The target was a PAS fold-3 domain-containing protein from Alishewanella: MLEKYSQLTPGAFFILERDKVGDYRLPSASESIYRITGYSAKTLKRKPHLFFVNVHPDDILQLQQQIQLSGRELQQLYVKCRFLHAAGHWVWLSIKAAPQYLNSGVRWCGFTYVVNPQA

The starting binder was a nanobody (VHH), numbered here sequentially along its chain: EVQLLESGGGLVQPGGSLRLSCAASGRTGNLAIMAWFRQAPGKERELVSEIFLNGFTRYADSVKGRFTISRDNSKNTLYLQMNSLKPEDTAVYYCNAFSVEGVDGYDYWGQGTLVTVSS

Predicted complex (target, then binder):
């Protein structure tokens, strides 16, 4: 029942990790991430930087700053950014995630979904 | 279905320069990432540098400031300018391309070109 309703949501669950030298990994994401971004969970796991390079140039610094603050202060991440879908069009993403410390770095467990453009 | 051909390797003295080239042929329309890897004798293969279709680049710490990656998308050719070469740069250098085709991602590898930096 809950899993069925989760499949009907327009968003995707993900795990993001950042090691102590600052490299990102995306070890897990819902398969719905493909519809949202145009990149499959398997592709993003193999090449996680494909996500970050497709964030709009005007949004990437704010996104990076919010992730850094979230990991440093263990504060929930909440950010909206524009993402260049693999099909060539922009989508607005809302990204919410909770950080936790690991011995190897920081892990975020989160959810992302497409939103209407801000005004 | 993508073929990669490296050239430009050779023997050079410490402090010297070399420029590696990698020509891509075949179905090259979806090469999201091109990269240089290297493998020294007795060591594991390591990423040297990568460049994304949008021009974003990443470098291993050991080569930052000395190596420059670039790609000419009209010629489907990847370059690595290597300056201030050191004996520890001695390795076989491999061209790599990552193609995103729908839900699938494919890695393609060249045969490698030997760079020897000898004092």
């Amino acid at each position: 029942m809950l899993e069925k309703y989760s499949q009907l949501t327009p968003g995707a669950f993900f795990i993001l990790e950042r090691d102590k030298v600052g490299d990102y990994r995306l070890p897990s994401a819902s398969e719905s991430i493909y519809r949202i971004t145009g990149y499959s969970a398997k592709t993003l796991k193999r090449k996680p930087h494909l996500f970050f390079v497709n964030v709009h140039p005007d949004d990437i610094l704010q996104l990076q700053q919010q992730i850094q603050l979230s990991g440093r202060e263990l504060q929930q991440l909440y950010v909206k950014c524009r993402f260049l879908h693999a099909a060539g069009h922009w989508v607005w993403l809302s990204i919410k995630a909770a950080p936790q410390y690991l011995n190897s770095g920081v892990r975020w467990c989160g959810f992302t979904y497409v939103v209407n453009p801000q005004a | 279905e993508v073929q990669l051909l490296e050239s430009g390797g050779g023997l050079v003295q410490p402090g010297g320069s070399l420029r590696l080239s990698c020509a891509a042929s075949g179905r090259t329309g979806n090469l999201a990432i091109m990269a240089w890897f290297r493998q020294a004798p007795g060591k594991e293969r390591e990423l040297v540098s990568e460049i994304f279709l949008n021009g974003f680049t990443r470098y291993a710490d050991s080569v930052k400031g000395r190596f420059t990656i670039s790609r000419d998308n009209s010629k489907n050719t990847l370059y690595l300018q290597m300056n201030s070469l050191k004996p520890e740069d001695t390795a076989v250098y491999y061209c790599n391309a990552f193609s995103v085709e729908g839900v699938d991602g494919y890695d393609y590898w060249g045969q490698g070109t030997l760079v020897t930096v000898s004092s």

All structures and all shifts in binding were computed predictions, and none was checked by experiment.

## Mutant 1: F52→Y and V103→P

In the starting binder, the first incumbent, F52 in CDR2 rested against target H49, L50 and V53. V103 in CDR3 touched target Y34 and made a backbone hydrogen bond to S40. Applied to this binder, F52→Y with V103→P was predicted to be neutral for binding, so neither change was kept.

Both new residues preserved the old contacts, which may explain the tie. Binder P103 and D104 added hydrogen bonds around target S40 and T43, while binder F98 and G105 let go of target R46.

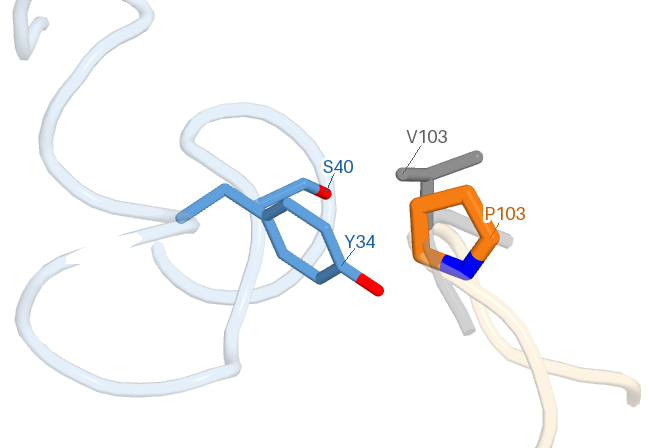
V103→P is shown near target Y34 and S40, with the old side chain gray, the new one orange and target residues blue. Each close-up shows one of several predicted models, with close polar atoms joined by dashes; a bond that most other predictions lack is treated as absent in the text.

## Mutant 2: R58→T and G102→R

Binder R58 in CDR2 lay against target H49, and G102 in CDR3 grazed target Y34 and G38. In essence, R58→T with G102→R pushed predicted binding downward, and the incumbent stayed.

Neither new residue found a lasting partner. The binder shifted, gaining contacts through its D104 but losing those from its F98, G105 and D107 to target R46. Threonine was probably too short to reach target H49, though either change could have caused the decline.

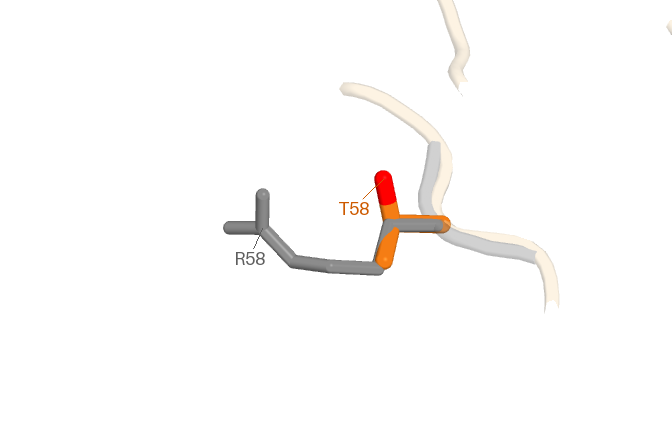
R58→T is shown with the old binder laid onto the new pose and no target residue close enough to draw.

## Mutant 3: I33→P

Binder I33 in CDR1 nestled against target K47 and L50. The prediction for the I33→P mutant was that it bound far worse, and it was dropped.

The binder could no longer be placed reliably on the target. Proline has less reach than isoleucine and lacks a backbone NH, so it may have both removed packing and distorted the local structure.

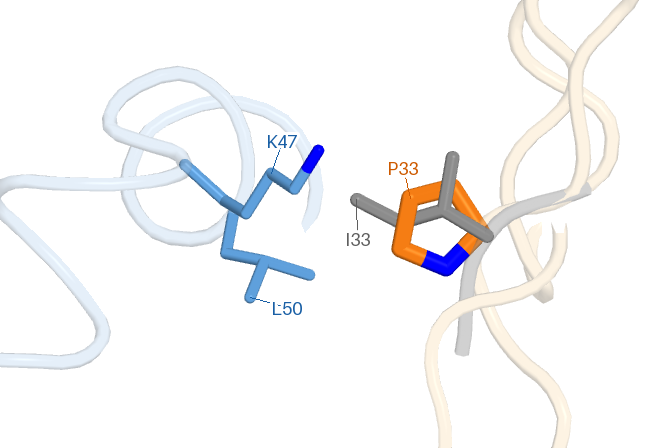
I33→P is shown near target K47 and L50, with the mutant laid onto the incumbent's pose.

## Mutant 4: N54→R and V100→I

Binder N54 in CDR2 hydrogen-bonded to the backbone of target V53, and V100 in CDR3 touched target Y39. When N54→R and V100→I were introduced into the incumbent, predicted binding held steady, and the pair was not adopted.

Binder R54 now hydrogen-bonded to the target's own N54 and leaned on target L84, while I100 still met target Y39. Trading one hydrogen bond for another, alongside a conservative hydrophobic swap, plausibly left little net difference.

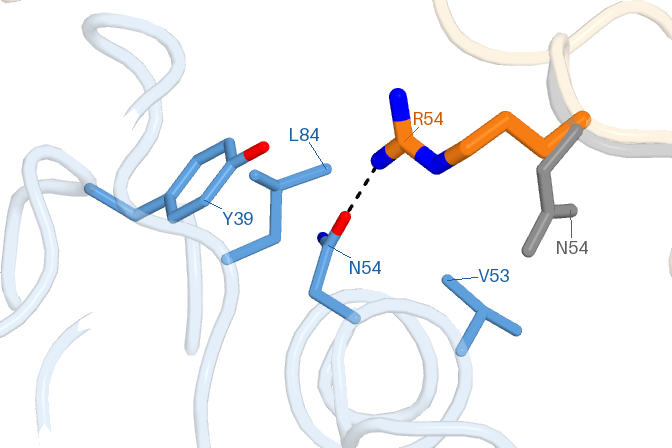
N54→R is shown with target Y39, V53, N54 and L84.

## Mutant 5: F52→V

The ring of binder F52 spanned target H49, L50 and V53. In this binder, F52→V was predicted to be severely detrimental to binding, leaving the incumbent in place.

No dependable binding arrangement emerged. Valine is hydrophobic but much smaller than phenylalanine, which suggested that this patch needed the broad surface of a ring.

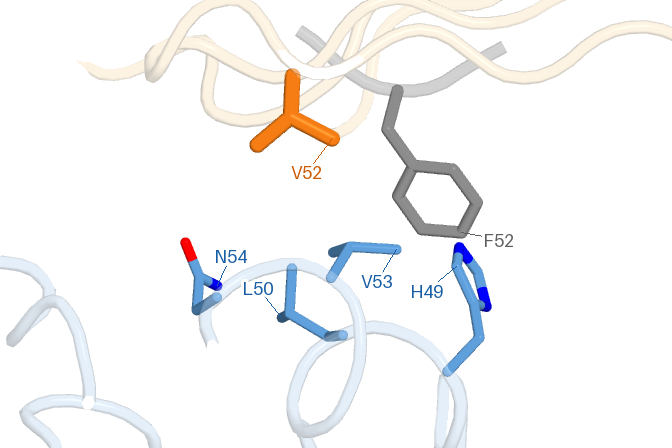
F52→V is shown with target H49, L50, V53 and N54.

## Mutant 6: F98→S and G102→A

Binder F98 in CDR3 pressed against target T43, R46 and K47, while G102 skimmed target Y34 and G38. Put simply, F98→S with G102→A drove predicted binding sharply downward, and both were discarded.

The modelled complex was too uncertain to assign contacts. A small polar serine probably could not cover the hydrocarbon stems of target R46 and K47, although the alanine may also have contributed.

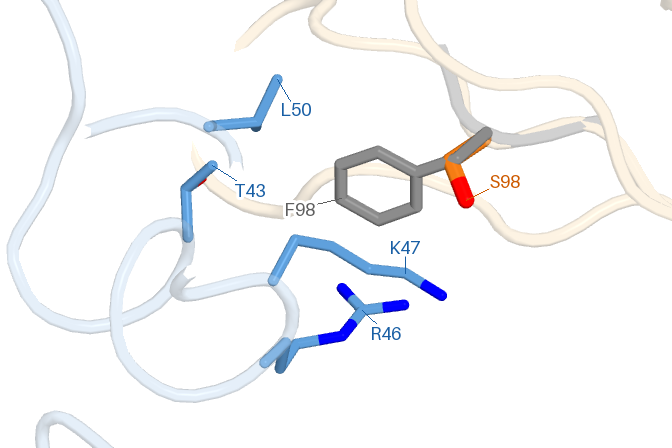
F98→S is shown near target T43, R46, K47 and L50, with the mutant laid onto the incumbent's pose.

## Mutant 7: G105→D

Binder G105 in CDR3, having no side chain, offered only a backbone hydrogen bond to target R46. The computed verdict on the G105→D mutant was that it bound better, and it became the incumbent.

D105 formed a salt bridge with target R46, hydrogen-bonded to target T43 and lay against both. Binder F98 lost touch with target R46, and binder D107 gave up its salt bridge to target K47. A carboxylate able to serve both an arginine and a hydroxyl apparently outweighed those losses.

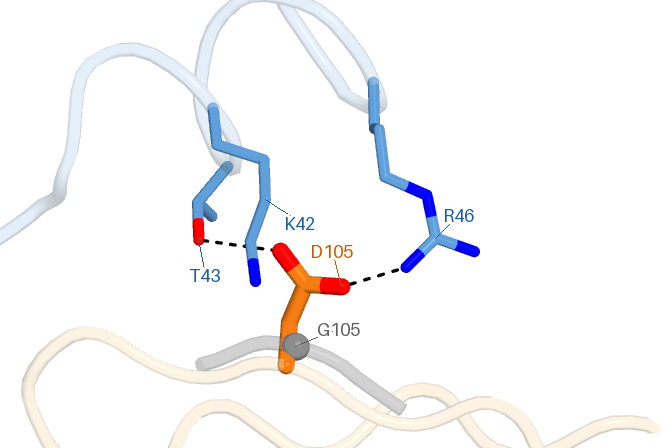
G105→D is shown with target K42, T43 and R46.

## Mutant 8: N54→Q and V103→R

Binder N54 bonded to the backbone of target V53, while V103 met target Y34 and, through a backbone hydrogen bond, S40. When N54→Q and V103→R entered the incumbent, predicted binding improved, and both were carried forward with D105.

Q54 rested on target V53 and hydrogen-bonded to target N54. R103 retained valine's contacts and added a salt bridge to target E31. Arginine likely suited the site because its stem could pack while its charged tip reached farther, but the gain could not be assigned to either change alone.

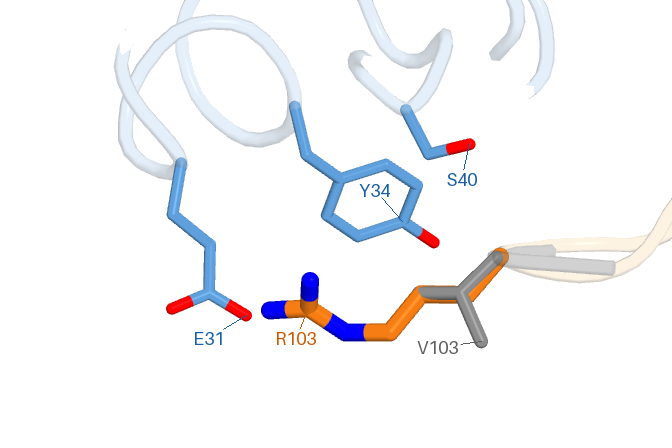
V103→R is shown with target E31, Y34 and S40.

## Mutant 9: G102→Q and D107→L

Binder G102 lay at the fringe of target Y34 and G38, and D107 in CDR3 formed a salt bridge with target R46. Applied together, G102→Q and D107→L were predicted to be detrimental to binding and were not kept.

Q102 remained as marginal as glycine, L107 made no stable contact, and binder D105 stopped packing against target T43. Removing a negative charge near the target's basic R46 and K47 was a plausible cause, as was losing glycine's flexibility.

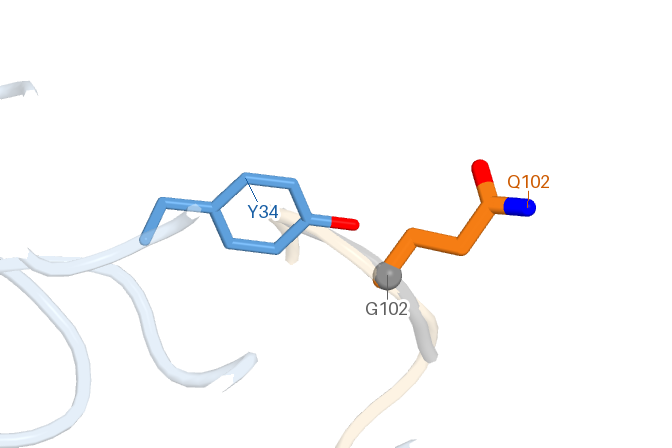
G102→Q is shown with target Y34.

## Mutant 10: V100→L and D107→K

In the incumbent, V100 sat against target Y39 and T43, and D107 paired with target R46. In short, V100→L with D107→K sent predicted binding steeply downward, so the incumbent stood.

The mutant had no trustworthy placement on the target. Lysine may have been repelled by target R46, and the larger leucine may have fitted poorly, but these effects were not separated.

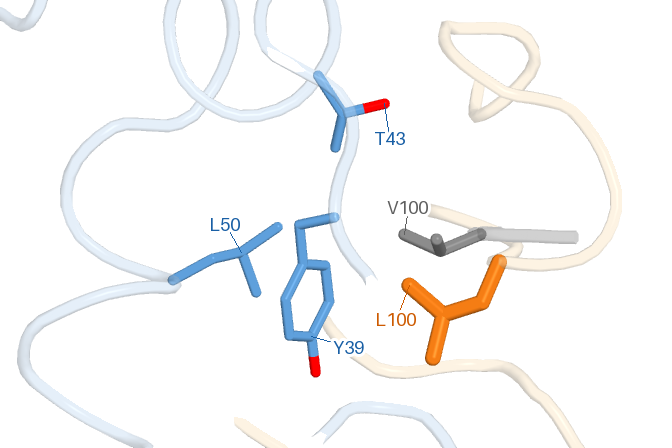
V100→L is shown near target Y39, T43 and L50, with the mutant laid onto the incumbent's pose.

## Mutant 11: L31→I and F52→Y

Binder L31 in CDR1 had no consistent target contact, whereas F52 covered target H49, L50 and V53. The mutant carrying L31→I and F52→Y was predicted to bind better, and it took over as the incumbent.

I31 stayed out of the interface and Y52 touched the same residues as phenylalanine, so the contacts did not explain the gain. F52→Y had also been part of a neutral pair in mutant 1. The benefit could have come from I31, from tyrosine in this new background, or from both.

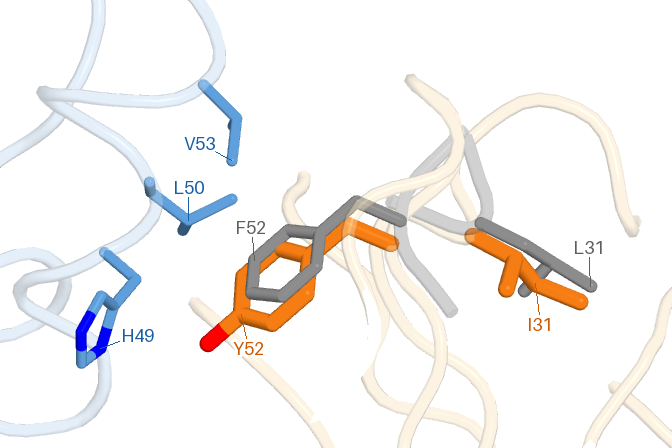
F52→Y and L31→I are shown with target H49, L50 and V53.

## Mutant 12: F56→I and R103→G

Binder F56 in CDR2 lay across target H49 and V53, and R103 engaged target E31, Y34 and S40. When F56→I and R103→G were introduced, predicted binding declined, and the incumbent was retained.

I56 reached only target V53, and G103 made only backbone hydrogen bonds, to target Y34 and S40. The binder moved, bringing its A32, Y52 and L53 into new interactions but separating its Q54 from target V53 and N54 and breaking a salt bridge between its R58 and target D23. Those new interactions probably could not replace the lost packing and charge pairing.

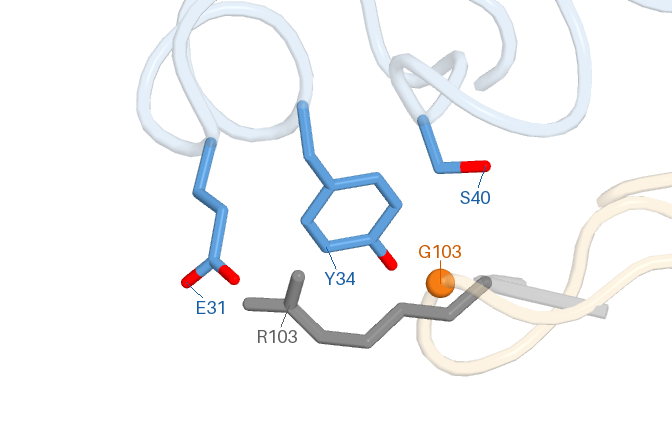
R103→G is shown with target E31, Y34 and S40.

## Mutant 13: F98→T

Binder F98 at this stage leaned on target T43 and K47. Applied alone, F98→T was predicted to be detrimental to binding and was set aside.

T98 held on to target K47 but not T43. Binder D104 gained a salt bridge to target K42, while binder R58 lost its bridge to target D23. As with serine in mutant 6, a small polar side chain seemed unable to fill the ring's space.

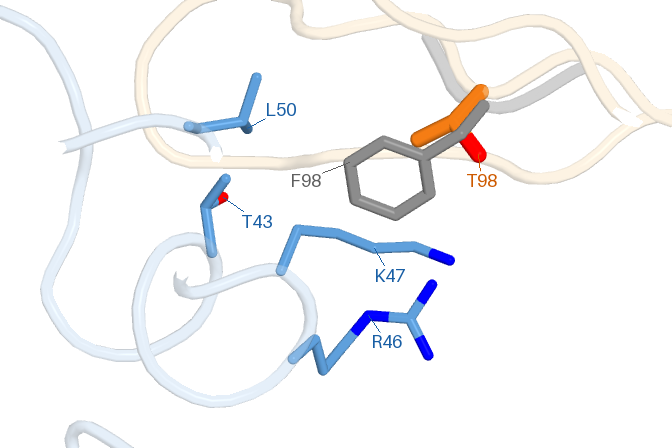
F98→T is shown with target T43, R46, K47 and L50.

## Mutant 14: I33→N and R58→K

Binder I33 touched target K47 and L50, while R58 paired with target D23 and lay along H49. Basically, I33→N with R58→K moved predicted binding downward, and neither was kept.

K58 reproduced arginine's contacts, and binder F98 regained target R46. N33 touched and hydrogen-bonded to target K47 but lost L50. That missing hydrophobic contact was the likelier cost, although lysine was not tested alone.

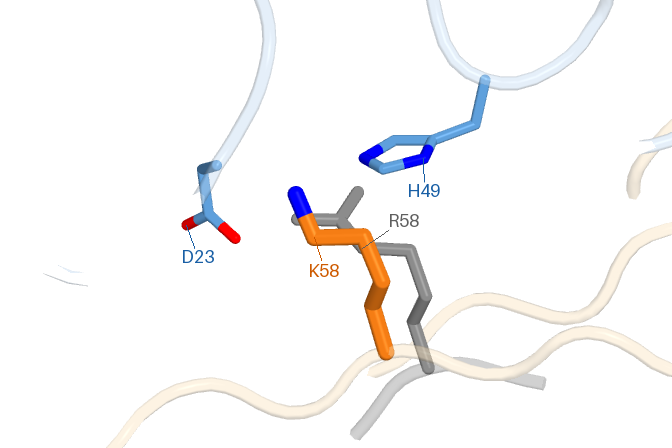
R58→K is shown with target D23 and H49.

## Mutant 15: F56→Y and D107→E

Binder F56 contacted target H49 and V53, and D107 bridged to target R46. For the mutant with F56→Y and D107→E, the prediction was about the same binding, so the incumbent remained.

Y56 preserved the ring's contacts. E107 had no steady partner, and binder D105 no longer packed against target T43. Mutant 9 had suffered similar losses and declined, hinting that negative charge at binder position 107 mattered more than the particular salt bridge, though the accompanying changes blurred the comparison.

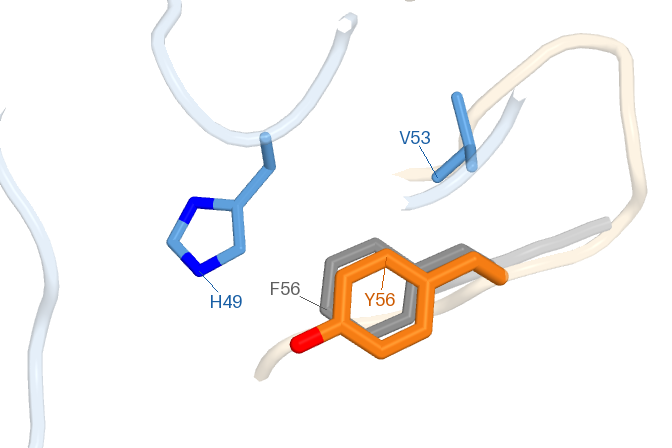
F56→Y is shown with target H49 and V53.

## Mutant 16: Y52→I and F56→I

Binder Y52 and F56 both lay on target H49 and V53, with Y52 also reaching target L50. When Y52→I and F56→I were put into the incumbent, predicted binding fell sharply, and the pair was rejected.

Each isoleucine touched only target V53. Binder Q54 also slipped off V53, and binder R58 parted from target D23. Branched aliphatic side chains apparently lacked the reach and flat faces with which the rings had covered this helical patch.

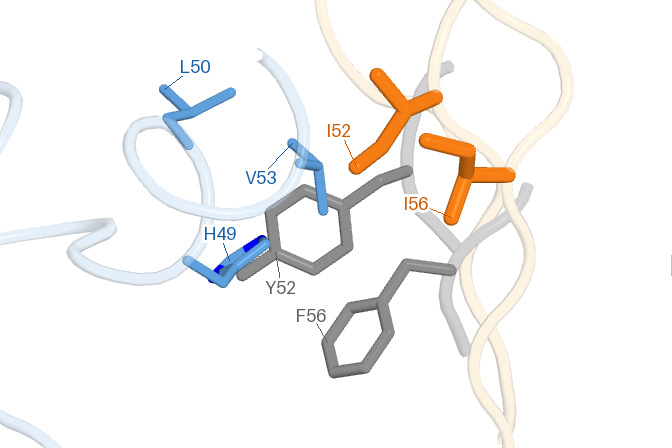
Y52→I and F56→I are shown with target H49, L50 and V53.

## Mutant 17: V100→Q

Binder V100 was tucked against target Y39 and T43. In this binder, V100→Q was predicted to be detrimental to binding, so valine stayed.

Q100 kept those neighbours and added a hydrogen bond to the backbone of target G38. Binder F98 regained target R46, while binder D105 lost its packing against target T43. The new bond may not have repaid the cost of stripping water from a polar amide.

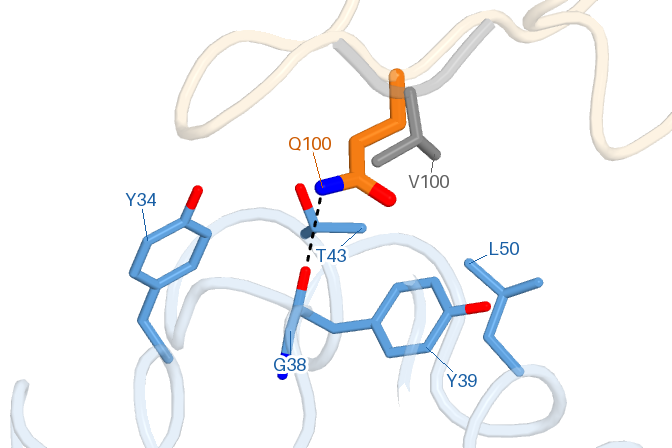
V100→Q is shown with target Y34, G38, Y39, T43 and L50.

## Mutant 18: Y52→L and D104→E

Binder Y52 spanned target H49, L50 and V53, while D104 in CDR3 only brushed target T43. Overall, Y52→L with D104→E pushed predicted binding far downward, and the incumbent held.

E104 made a salt bridge with target K42, but L52 retained only target V53. Nearby, binder Q54, F56 and R58 lost contact with target V53, H49 and D23, respectively. The ring at binder position 52 thus seemed to support its CDR2 neighbours as well as making contacts of its own.

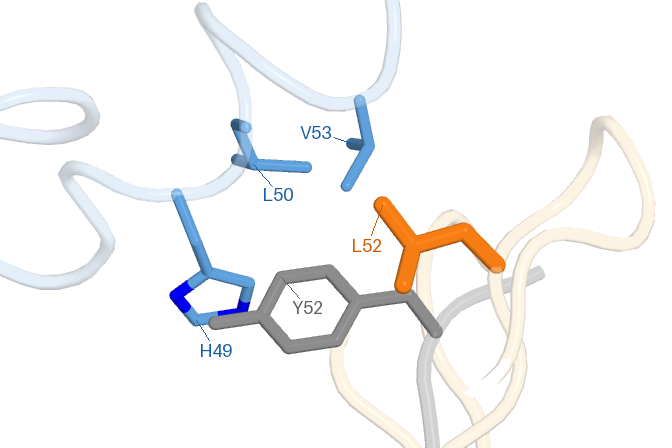
Y52→L is shown with target H49, L50 and V53.

## Mutant 19: Y52→P and G102→N

Binder Y52 again started on target H49, L50 and V53, with G102 just reaching target Y34 and G38. The computed result for the mutant with Y52→P and G102→N was far worse binding, and it was not adopted.

P52 met only target V53, and N102 merely grazed target Y34. Binder E50 picked up target H49, but binder I33 lost target K47 and binder Q54 lost target V53 and N54. Removing the ring was again the likely cause, perhaps compounded by backbone strain from proline.

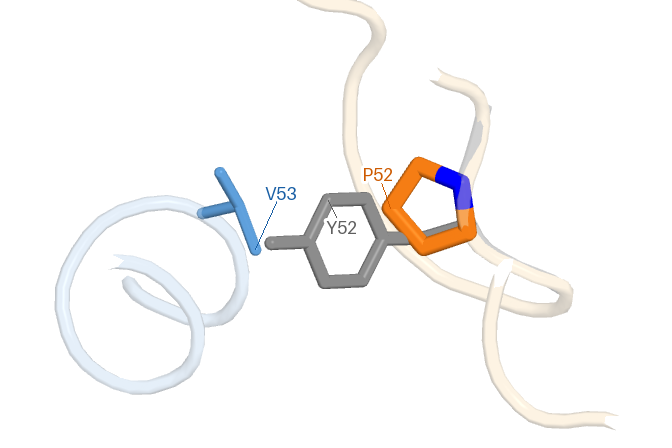
Y52→P is shown near target V53, with the old binder laid onto the new pose.

## The final design and what the target favored

The best design overall was mutant 11: EVQLLESGGGLVQPGGSLRLSCAASGRTGNIAIMAWFRQAPGKERELVSEIYLQGFTRYADSVKGRFTISRDNSKNTLYLQMNSLKPEDTAVYYCNAFSVEGRDDYDYWGQGTLVTVSS

It carried L31→I, F52→Y, N54→Q, V103→R and G105→D. It was predicted to bind far better than the starting nanobody, and its interface was modelled with confidence.

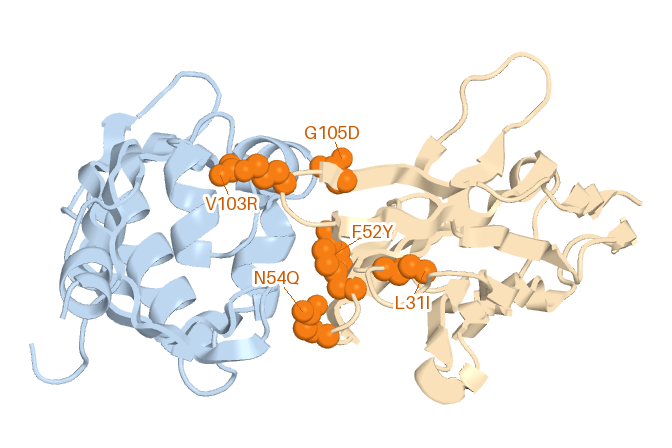
The whole final complex is shown with the target pale blue, the binder pale orange and the side chains that differ from the start as orange spheres.

The predictions favored an aromatic ring, phenylalanine or tyrosine, at binder position 52 to cover target H49, L50 and V53, and probably another beside it at 56. They also favored hydrophobic packing from binder I33 against target K47 and L50, from F98 against target T43 and K47, and from valine or perhaps isoleucine at 100 against target Y39.

Around that core, they favored complementary charges. The clearest case was binder D105, which engaged target R46 and T43 and improved predicted binding on its own. Binder R103, facing target E31, and binder Q54, facing target V53 and N54, helped as a pair. The final model also matched binder R58 with target D23, binder E50 with target K47 and binder D107 with target R46.

The changes to avoid, by these predictions, were non-aromatic residues at binder position 52, proline at 33, small polar residues at 98 and glutamine at 100. Paired changes also cast doubt on asparagine at 33, threonine at 58, glycine at 103, replacing G102 and removing the acid at 107. An added hydrogen bond or salt bridge did not rescue any mutant that gave up aromatic or hydrophobic side chains in the core.